Variants of an antibody Fv against a VOC domain-containing protein

The target was a VOC domain-containing protein with this sequence: MLAALDHVQLAAPPGTEDALRAFYTGALGMTEIPKPPVLAARGGCWFRAGSVQLHVGVERDFRPAKKAHPGLRVTGIDALAARLTAHGAPVTWDDDLPGHRRFYSEDPAGNRLEFLQPH

The starting Fv, numbered sequentially along each chain, was: VH: QVQLVQSGAEVKKPGASVKVSCKAFGYNFIYYAIHWVRQAPGQGLEWVGWIQPKRGETRYAQKFQGRVTMTRDTSISTAYMELSRLRSDDTAVYYCARLYVFPPDGGLSWGQGTMVTVSS VL: DIQMTQSPSSVSASVGDRVTIACQASQYINVFLNWYQQRPGKAPQLLIYAASNLQSGVPSRFSGSGSGTDFTLTINSLQPEDFATYYCQQMDSVPITFGGGTKLEIK

Modelled complex:
Amino acid sequence: MLAALDHVQLAAPPGTEDALRAFYTGALGMTEIPKPPVLAARGGCWFRAGSVQLHVGVERDFRPAKKAHPGLRVTGIDALAARLTAHGAPVTWDDDLPGHRRFYSEDPAGNRLEFLQPH
Amino acid sequence: QVQLVQSGAEVKKPGASVKVSCKAFGYNFIYYAIHWVRQAPGQGLEWVGWIQPKRGETRYAQKFQGRVTMTRDTSISTAYMELSRLRSDDTAVYYCARLYVFPPDGGLSWGQGTMVTVSS
Amino acid sequence: DIQMTQSPSSVSASVGDRVTIACQASQYINVFLNWYQQRPGKAPQLLIYAASNLQSGVPSRFSGSGSGTDFTLTINSLQPEDFATYYCQQMDSVPITFGGGTKLEIK
Repeated sequence: MLAALDHVQLAAPPGTEDALRAFYTGALGMTEIPKPPVLAARGGCWFRAGSVQLHVGVERDFRPAKKAHPGLRVTGIDALAARLTAHGAPVTWDDDLPGHRRFYSEDPAGNRLEFLQPH
Repeated sequence: QVQLVQSGAEVKKPGASVKVSCKAFGYNFIYYAIHWVRQAPGQGLEWVGWIQPKRGETRYAQKFQGRVTMTRDTSISTAYMELSRLRSDDTAVYYCARLYVFPPDGGLSWGQGTMVTVSS
Repeated sequence: DIQMTQSPSSVSASVGDRVTIACQASQYINVFLNWYQQRPGKAPQLLIYAASNLQSGVPSRFSGSGSGTDFTLTINSLQPEDFATYYCQQMDSVPITFGGGTKLEIK
């Protein structure tokens, strides 16, 4: 039986780790967590906020997916959108999901991200 | 290592335009927003706007909307700010900067500033 | 827009003194506030990020505290190189706004 979502694996080109840290720790307020030493040589970086984990791995020929993305439940969604905008991230609101407020953004590598808050 | 180098001082007449350049060194230019901030002589700091080099997306402070255009050339890692219909109260030092609340490795970086003087 | 009210606008102090500079936001900004030092003719330099974190290379006599709307920069045991202008800056929303500055002068 499934118990919980442990993490979501994202990908990024080599050499984006510093920009990813600025976005995920700086703008989103996540904490970088250490990779096991055996995995650290692969590059990339792992982030946590509470029970949410995002792992970003290096992929040389990375092309961001157009549709596939994590959906992240948040609190204070207006403050988060404003903070992402202040840090140069795109913010696109929509009303298409009943019972929720949501917007889309992107990380520096171009990974699509959905942020949502129930009414 | 991370460095932003700006174009030289400019003297302009009212009604003219000025275009200031900001060349980035020591990091991958397309992944970080470039902010523009100005400081009139003896005054505080005022945010003009930002450009995100990857897609060229911009945000401008309302007071500059319609007079400022921010662009970039990713092939030479250079951001530009153009301010049109200059007035004497546009006389200021204009800075480009990487601004973050949680700075990336290599820290925040500010250009050295570009003095723009608007006088008849 | 978030207004940043900084006080005092100037302070006169001696080497070895302790100085406290206050910054108040017009609305809640959590910890999304930076402190800068600016010497005459130079660009601002980051001292404190996210209200309380000391930037690498900044002497430990600098510290920051606060969250929400009220923030403080403290300089313990002033040194000659600390006589400059200090700014707070919020980065919680656009437009990004700065405090009016505090000029720290030798007494």

All structures and binding effects described here were predicted by computation, and none was measured in a laboratory.

The first trial was heavy A33H in CDR-H1, where the alanine lightly touched target His87 and Gly88. With this mutation, the predicted affinity for the target fell sharply. The variant could not be placed on the target with confidence, so the histidine's contacts were unknown. A bulky ring may have had no room so close to the target's backbone. The starting Fv remained the working design.

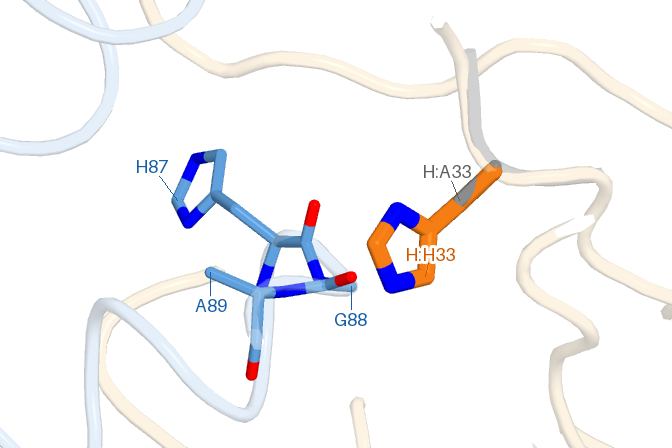
Heavy A33H, overlaid on the earlier design's bound position, with the old side chain in gray, the new one in orange, and target His87, Gly88 and Ala89 in blue. In every panel, a dashed line is a polar contact in that particular model; the description keeps to bonds found in a majority of the models.

The second trial, light V94I, lengthened a CDR-L3 valine that rested against Thr85 and Ala86 in a target helix. In the model, the binder held the target more firmly, and this variant became the working design. Ile94 lay against the same residues. Isoleucine keeps valine's branched, nonpolar shape and adds a carbon, which probably filled out the existing contact.

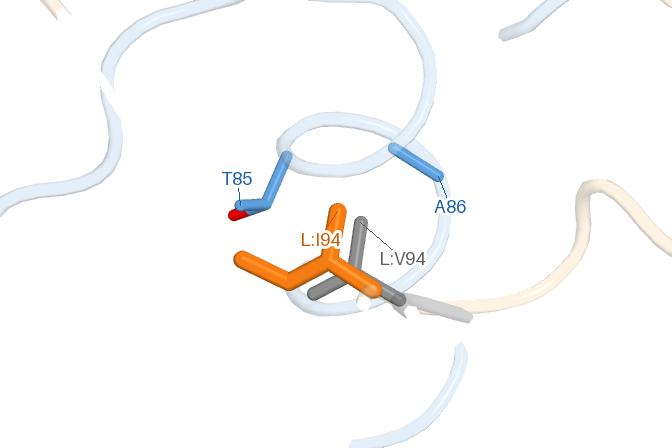
Light V94I with target Thr85 and Ala86.

The third trial, heavy P103M, replaced a CDR-H3 proline that had no consistent contact with the target. Predicted binding improved, and the mutation was carried forward. Met103 only grazed target Ala22, but its neighbors gained packing: heavy Val101 against target Gly26, and heavy Phe102 against target Arg21 and Thr25. Meanwhile, target Asp18 lost its hydrogen bonds to heavy Tyr32 and the backbone of heavy Asp105, along with its packing against Asp105. Proline restricts the backbone, so removing it may have let the loop settle more favorably along the target helix.

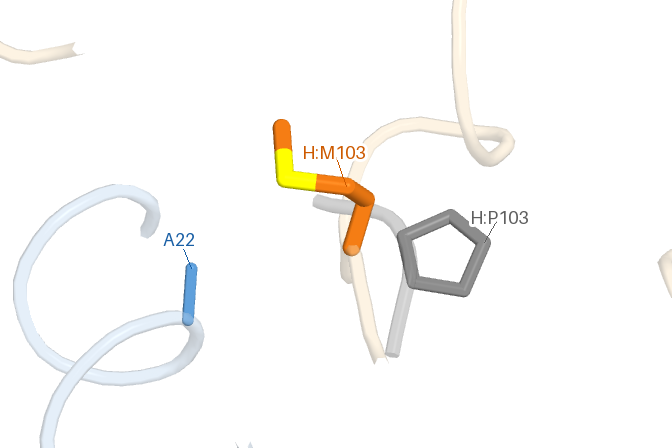
Heavy P103M with target Ala22.

The fourth trial was light M91S in CDR-L3, where the methionine leaned on target His87. The modelled interface was plausibly much less stable afterward, and the methionine was kept. No reliable bound arrangement emerged for the variant. Serine is short and polar, so it may have left a gap where the long nonpolar side chain had been.

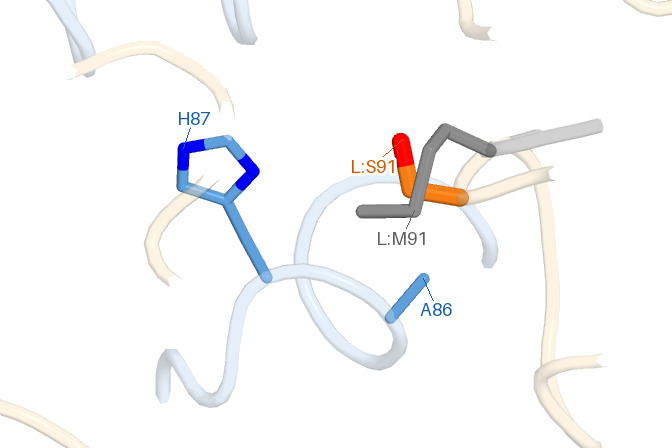
Light M91S with target Ala86 and His87.

The fifth trial, heavy F102Y, added a hydroxyl to a CDR-H3 ring that lay across target Arg21, Thr25 and Gly26. This variant was predicted to be a stronger binder and became the working design. Tyr102 covered the same residues, and heavy Asp105 regained its packing against target Asp18. The hydroxyl may have suited this partly polar surface, but no new hydrogen bond appeared, and the contacts explained the gain only in part.

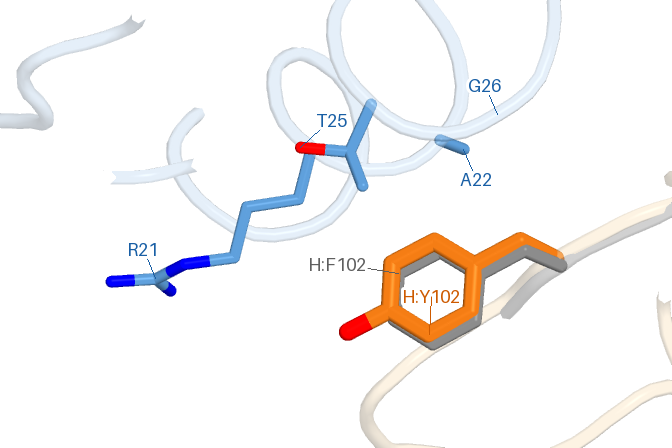
Heavy F102Y with target Arg21, Ala22, Thr25 and Gly26.

The sixth trial, light F32Q, replaced a CDR-L1 ring that sat against target Arg83. The computed affinity stayed about where it was, and the working design kept its phenylalanine. Gln32 still met Arg83 and formed hydrogen bonds to target His87 and the backbone of target Gly26. Heavy Glu57 and Arg59 gained contact with target Pro90 and Thr85, respectively. Target His87 also gained a backbone hydrogen bond with light Met91, while losing one with heavy Val101 and its packing with heavy Tyr100. The gains and losses seemed to cancel.

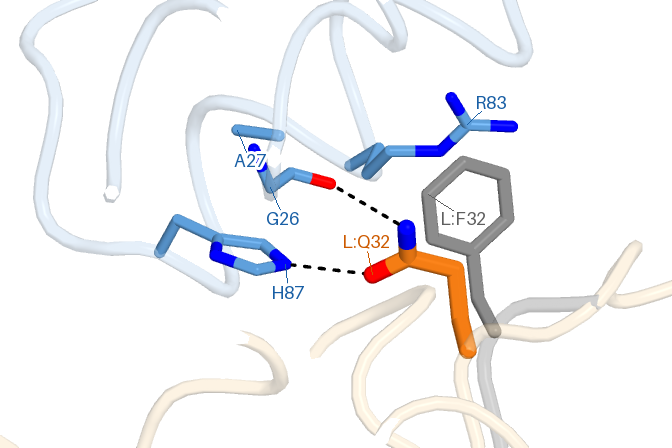
Light F32Q with target Gly26, Ala27, Arg83 and His87.

The seventh trial was heavy Y100S in CDR-H3, where the tyrosine pressed against target Ala22 and His87. The binder was predicted to hold the target about as firmly, and the mutation was not adopted. Ser100 only brushed those residues, and heavy Tyr102 lost its packing against target Gly26. The contacts did not explain why this cost so little, though the result suggested that the ring at position 100 contributed less than its size implied.

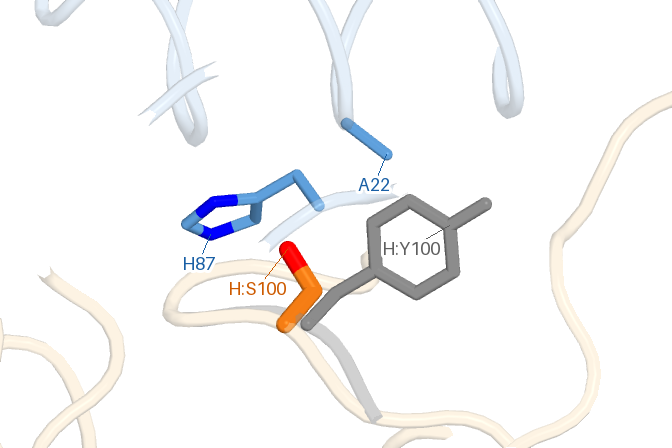
Heavy Y100S with target Ala22 and His87.

The eighth trial, heavy P104M, replaced a CDR-H3 proline that nestled against target Asp18 and Arg21. Predicted binding weakened greatly, so the proline stayed. Met104 found no lasting contact with the target, and the backbone hydrogen bond between heavy Val101 and target His87 disappeared. This proline probably both fitted the surface and held the loop in shape. The same substitution had helped one position earlier, where the proline had no steady contact to lose.

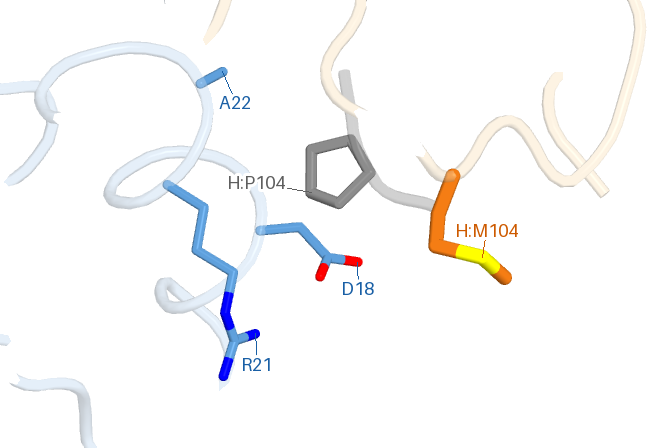
Heavy P104M with target Asp18, Arg21 and Ala22.

The ninth trial applied light M91S to a working design that now carried heavy Tyr102, with light Met91 still against target His87. The modelled interface was plausibly far less stable, and the mutation was set aside. Ser91 made only glancing contact with target Arg83, Ala86 and His87. Heavy Lys54 lost its hydrogen bonds to the backbone of target Pro108 and Ala109, heavy Tyr100 traded target Ala22 for Ala86, and heavy Arg55 gained contact with target Pro90. Such widespread changes suggested that the methionine helped seat the whole Fv.

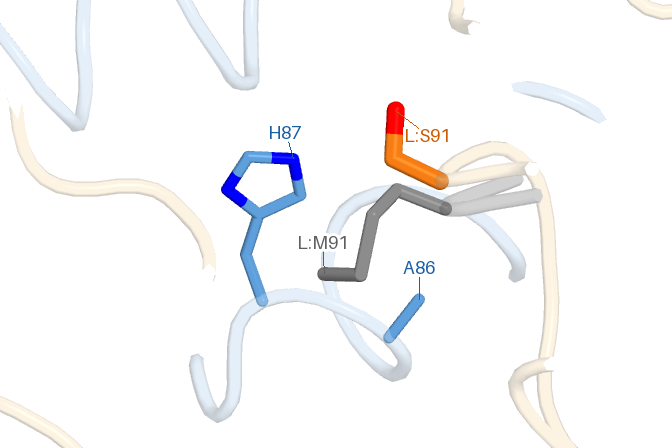
Light M91S with target Ala86 and His87.

The tenth trial was heavy R55K in CDR-H2, where the arginine formed a salt bridge with target Glu106. The variant was predicted to be about as effective a binder, and the working design was left unchanged. Lys55 made the same salt bridge, so the positive charge probably mattered more than the shape of the group carrying it.

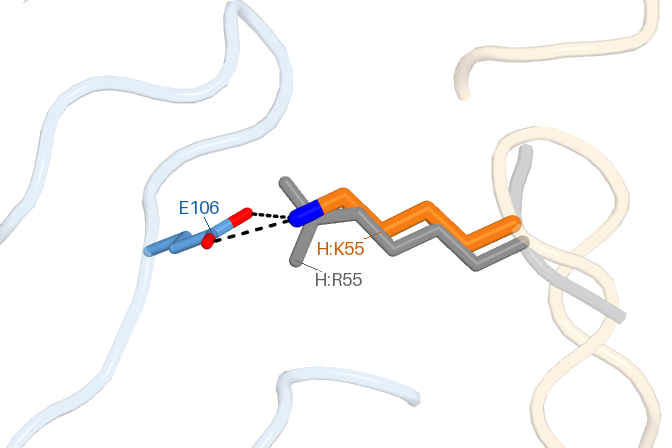
Heavy R55K with target Glu106.

The eleventh trial, heavy Y102N, put a small amide in place of the ring spanning target Arg21, Thr25 and Gly26. The predicted affinity fell, and the tyrosine was retained. Asn102 formed a hydrogen bond to Thr25 but gave up the ring's packing. Heavy Val101 lost its packing and backbone hydrogen bond with target His87, which gained a backbone hydrogen bond with light Met91. The new polar contacts apparently could not replace broad coverage of the helix.

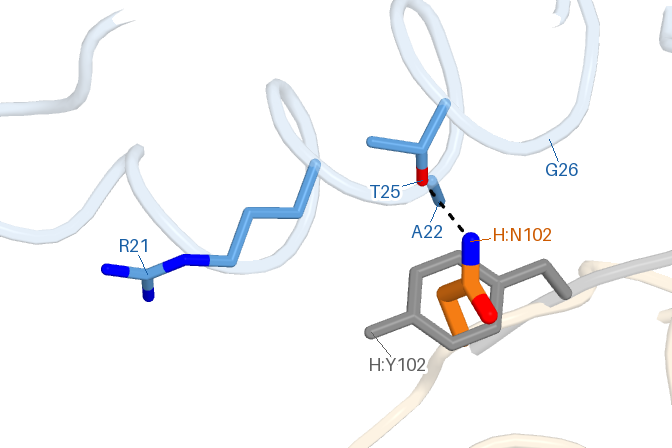
Heavy Y102N with target Arg21, Ala22, Thr25 and Gly26.

The twelfth trial, heavy Q52G, removed a CDR-H2 side chain at a position that skimmed target Gly88. In the model, the binder held the target less firmly, so the glutamine stayed. Gly52 remained in faint contact with Gly88, but heavy Lys54 lost its hydrogen bonds to the backbone of target Pro108 and Ala109. Glycine makes a backbone more flexible and may have loosened the loop that positioned the lysine.

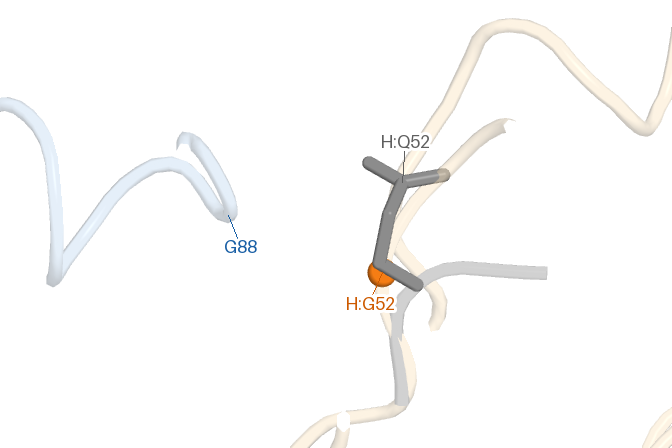
Heavy Q52G with target Gly88.

The thirteenth trial was light S93G in CDR-L3, where the serine lay just within reach of target Ala82 and Ala86. Predicted binding held roughly steady, and the working design kept its serine. Gly93 touched the same residues just as lightly, which suggested that the serine side chain added little.

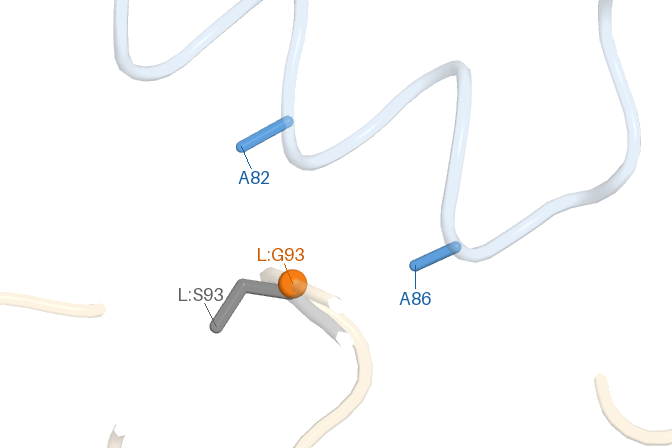
Light S93G with target Ala82 and Ala86.

The fourteenth trial, heavy Y102K, swapped the ring on target Arg21, Thr25 and Gly26 for a flexible, charged chain. The modelled interface was plausibly less stable, and the tyrosine again stayed. Lys102 made only slight contact with target Ala22, Thr25 and Gly26, although heavy Glu57 gained packing against target Pro90. As with asparagine, the likely cost was the missing aromatic face, and a positive charge near target Arg21 may have added to it.

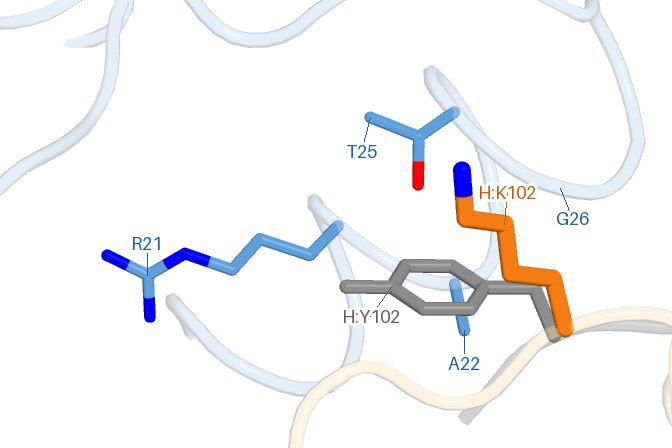
Heavy Y102K with target Arg21, Ala22, Thr25 and Gly26.

The best design overall combined light V94I with heavy F102Y/P103M and was predicted to bind far better than the start. Its sequence was: VH: QVQLVQSGAEVKKPGASVKVSCKAFGYNFIYYAIHWVRQAPGQGLEWVGWIQPKRGETRYAQKFQGRVTMTRDTSISTAYMELSRLRSDDTAVYYCARLYVYMPDGGLSWGQGTMVTVSS VL: DIQMTQSPSSVSASVGDRVTIACQASQYINVFLNWYQQRPGKAPQLLIYAASNLQSGVPSRFSGSGSGTDFTLTINSLQPEDFATYYCQQMDSIPITFGGGTKLEIK

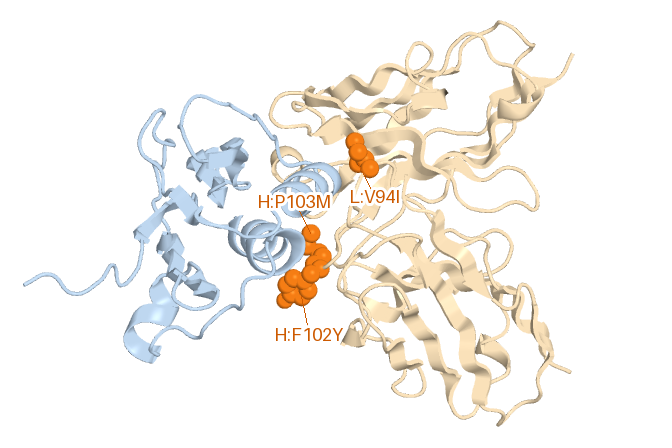
The whole final complex, with the target in pale blue, the binder in pale orange, and the side chains that differ from the start as orange spheres.

Taken together, the predictions favored close packing against the target's helices. Along target Asp18 to Gly26, they favored an aromatic ring at heavy 102, with tyrosine ahead of phenylalanine, followed by methionine over proline at heavy 103 and proline at heavy 104. Along target Arg83 to His87, they favored sizable nonpolar side chains, namely methionine at light 91 and isoleucine at light 94. In CDR-H2, either arginine or lysine at heavy 55 paired with target Glu106, and heavy Gln52 appeared to support the hydrogen bonds from heavy Lys54 to the target's backbone. Heavy Tyr31, Tyr32, Trp50 and Val101 and light Asp92 were among the other contacts in the final model, but no trial varied them.

Heavy 100 and light 32 and 93 tolerated the substitutions tried, without a predicted gain. The changes to avoid, according to the predictions, were a bulky histidine at heavy 33, serine at light 91 and methionine at heavy 104, and, less severely, glycine at heavy 52 and loss of the ring at heavy 102.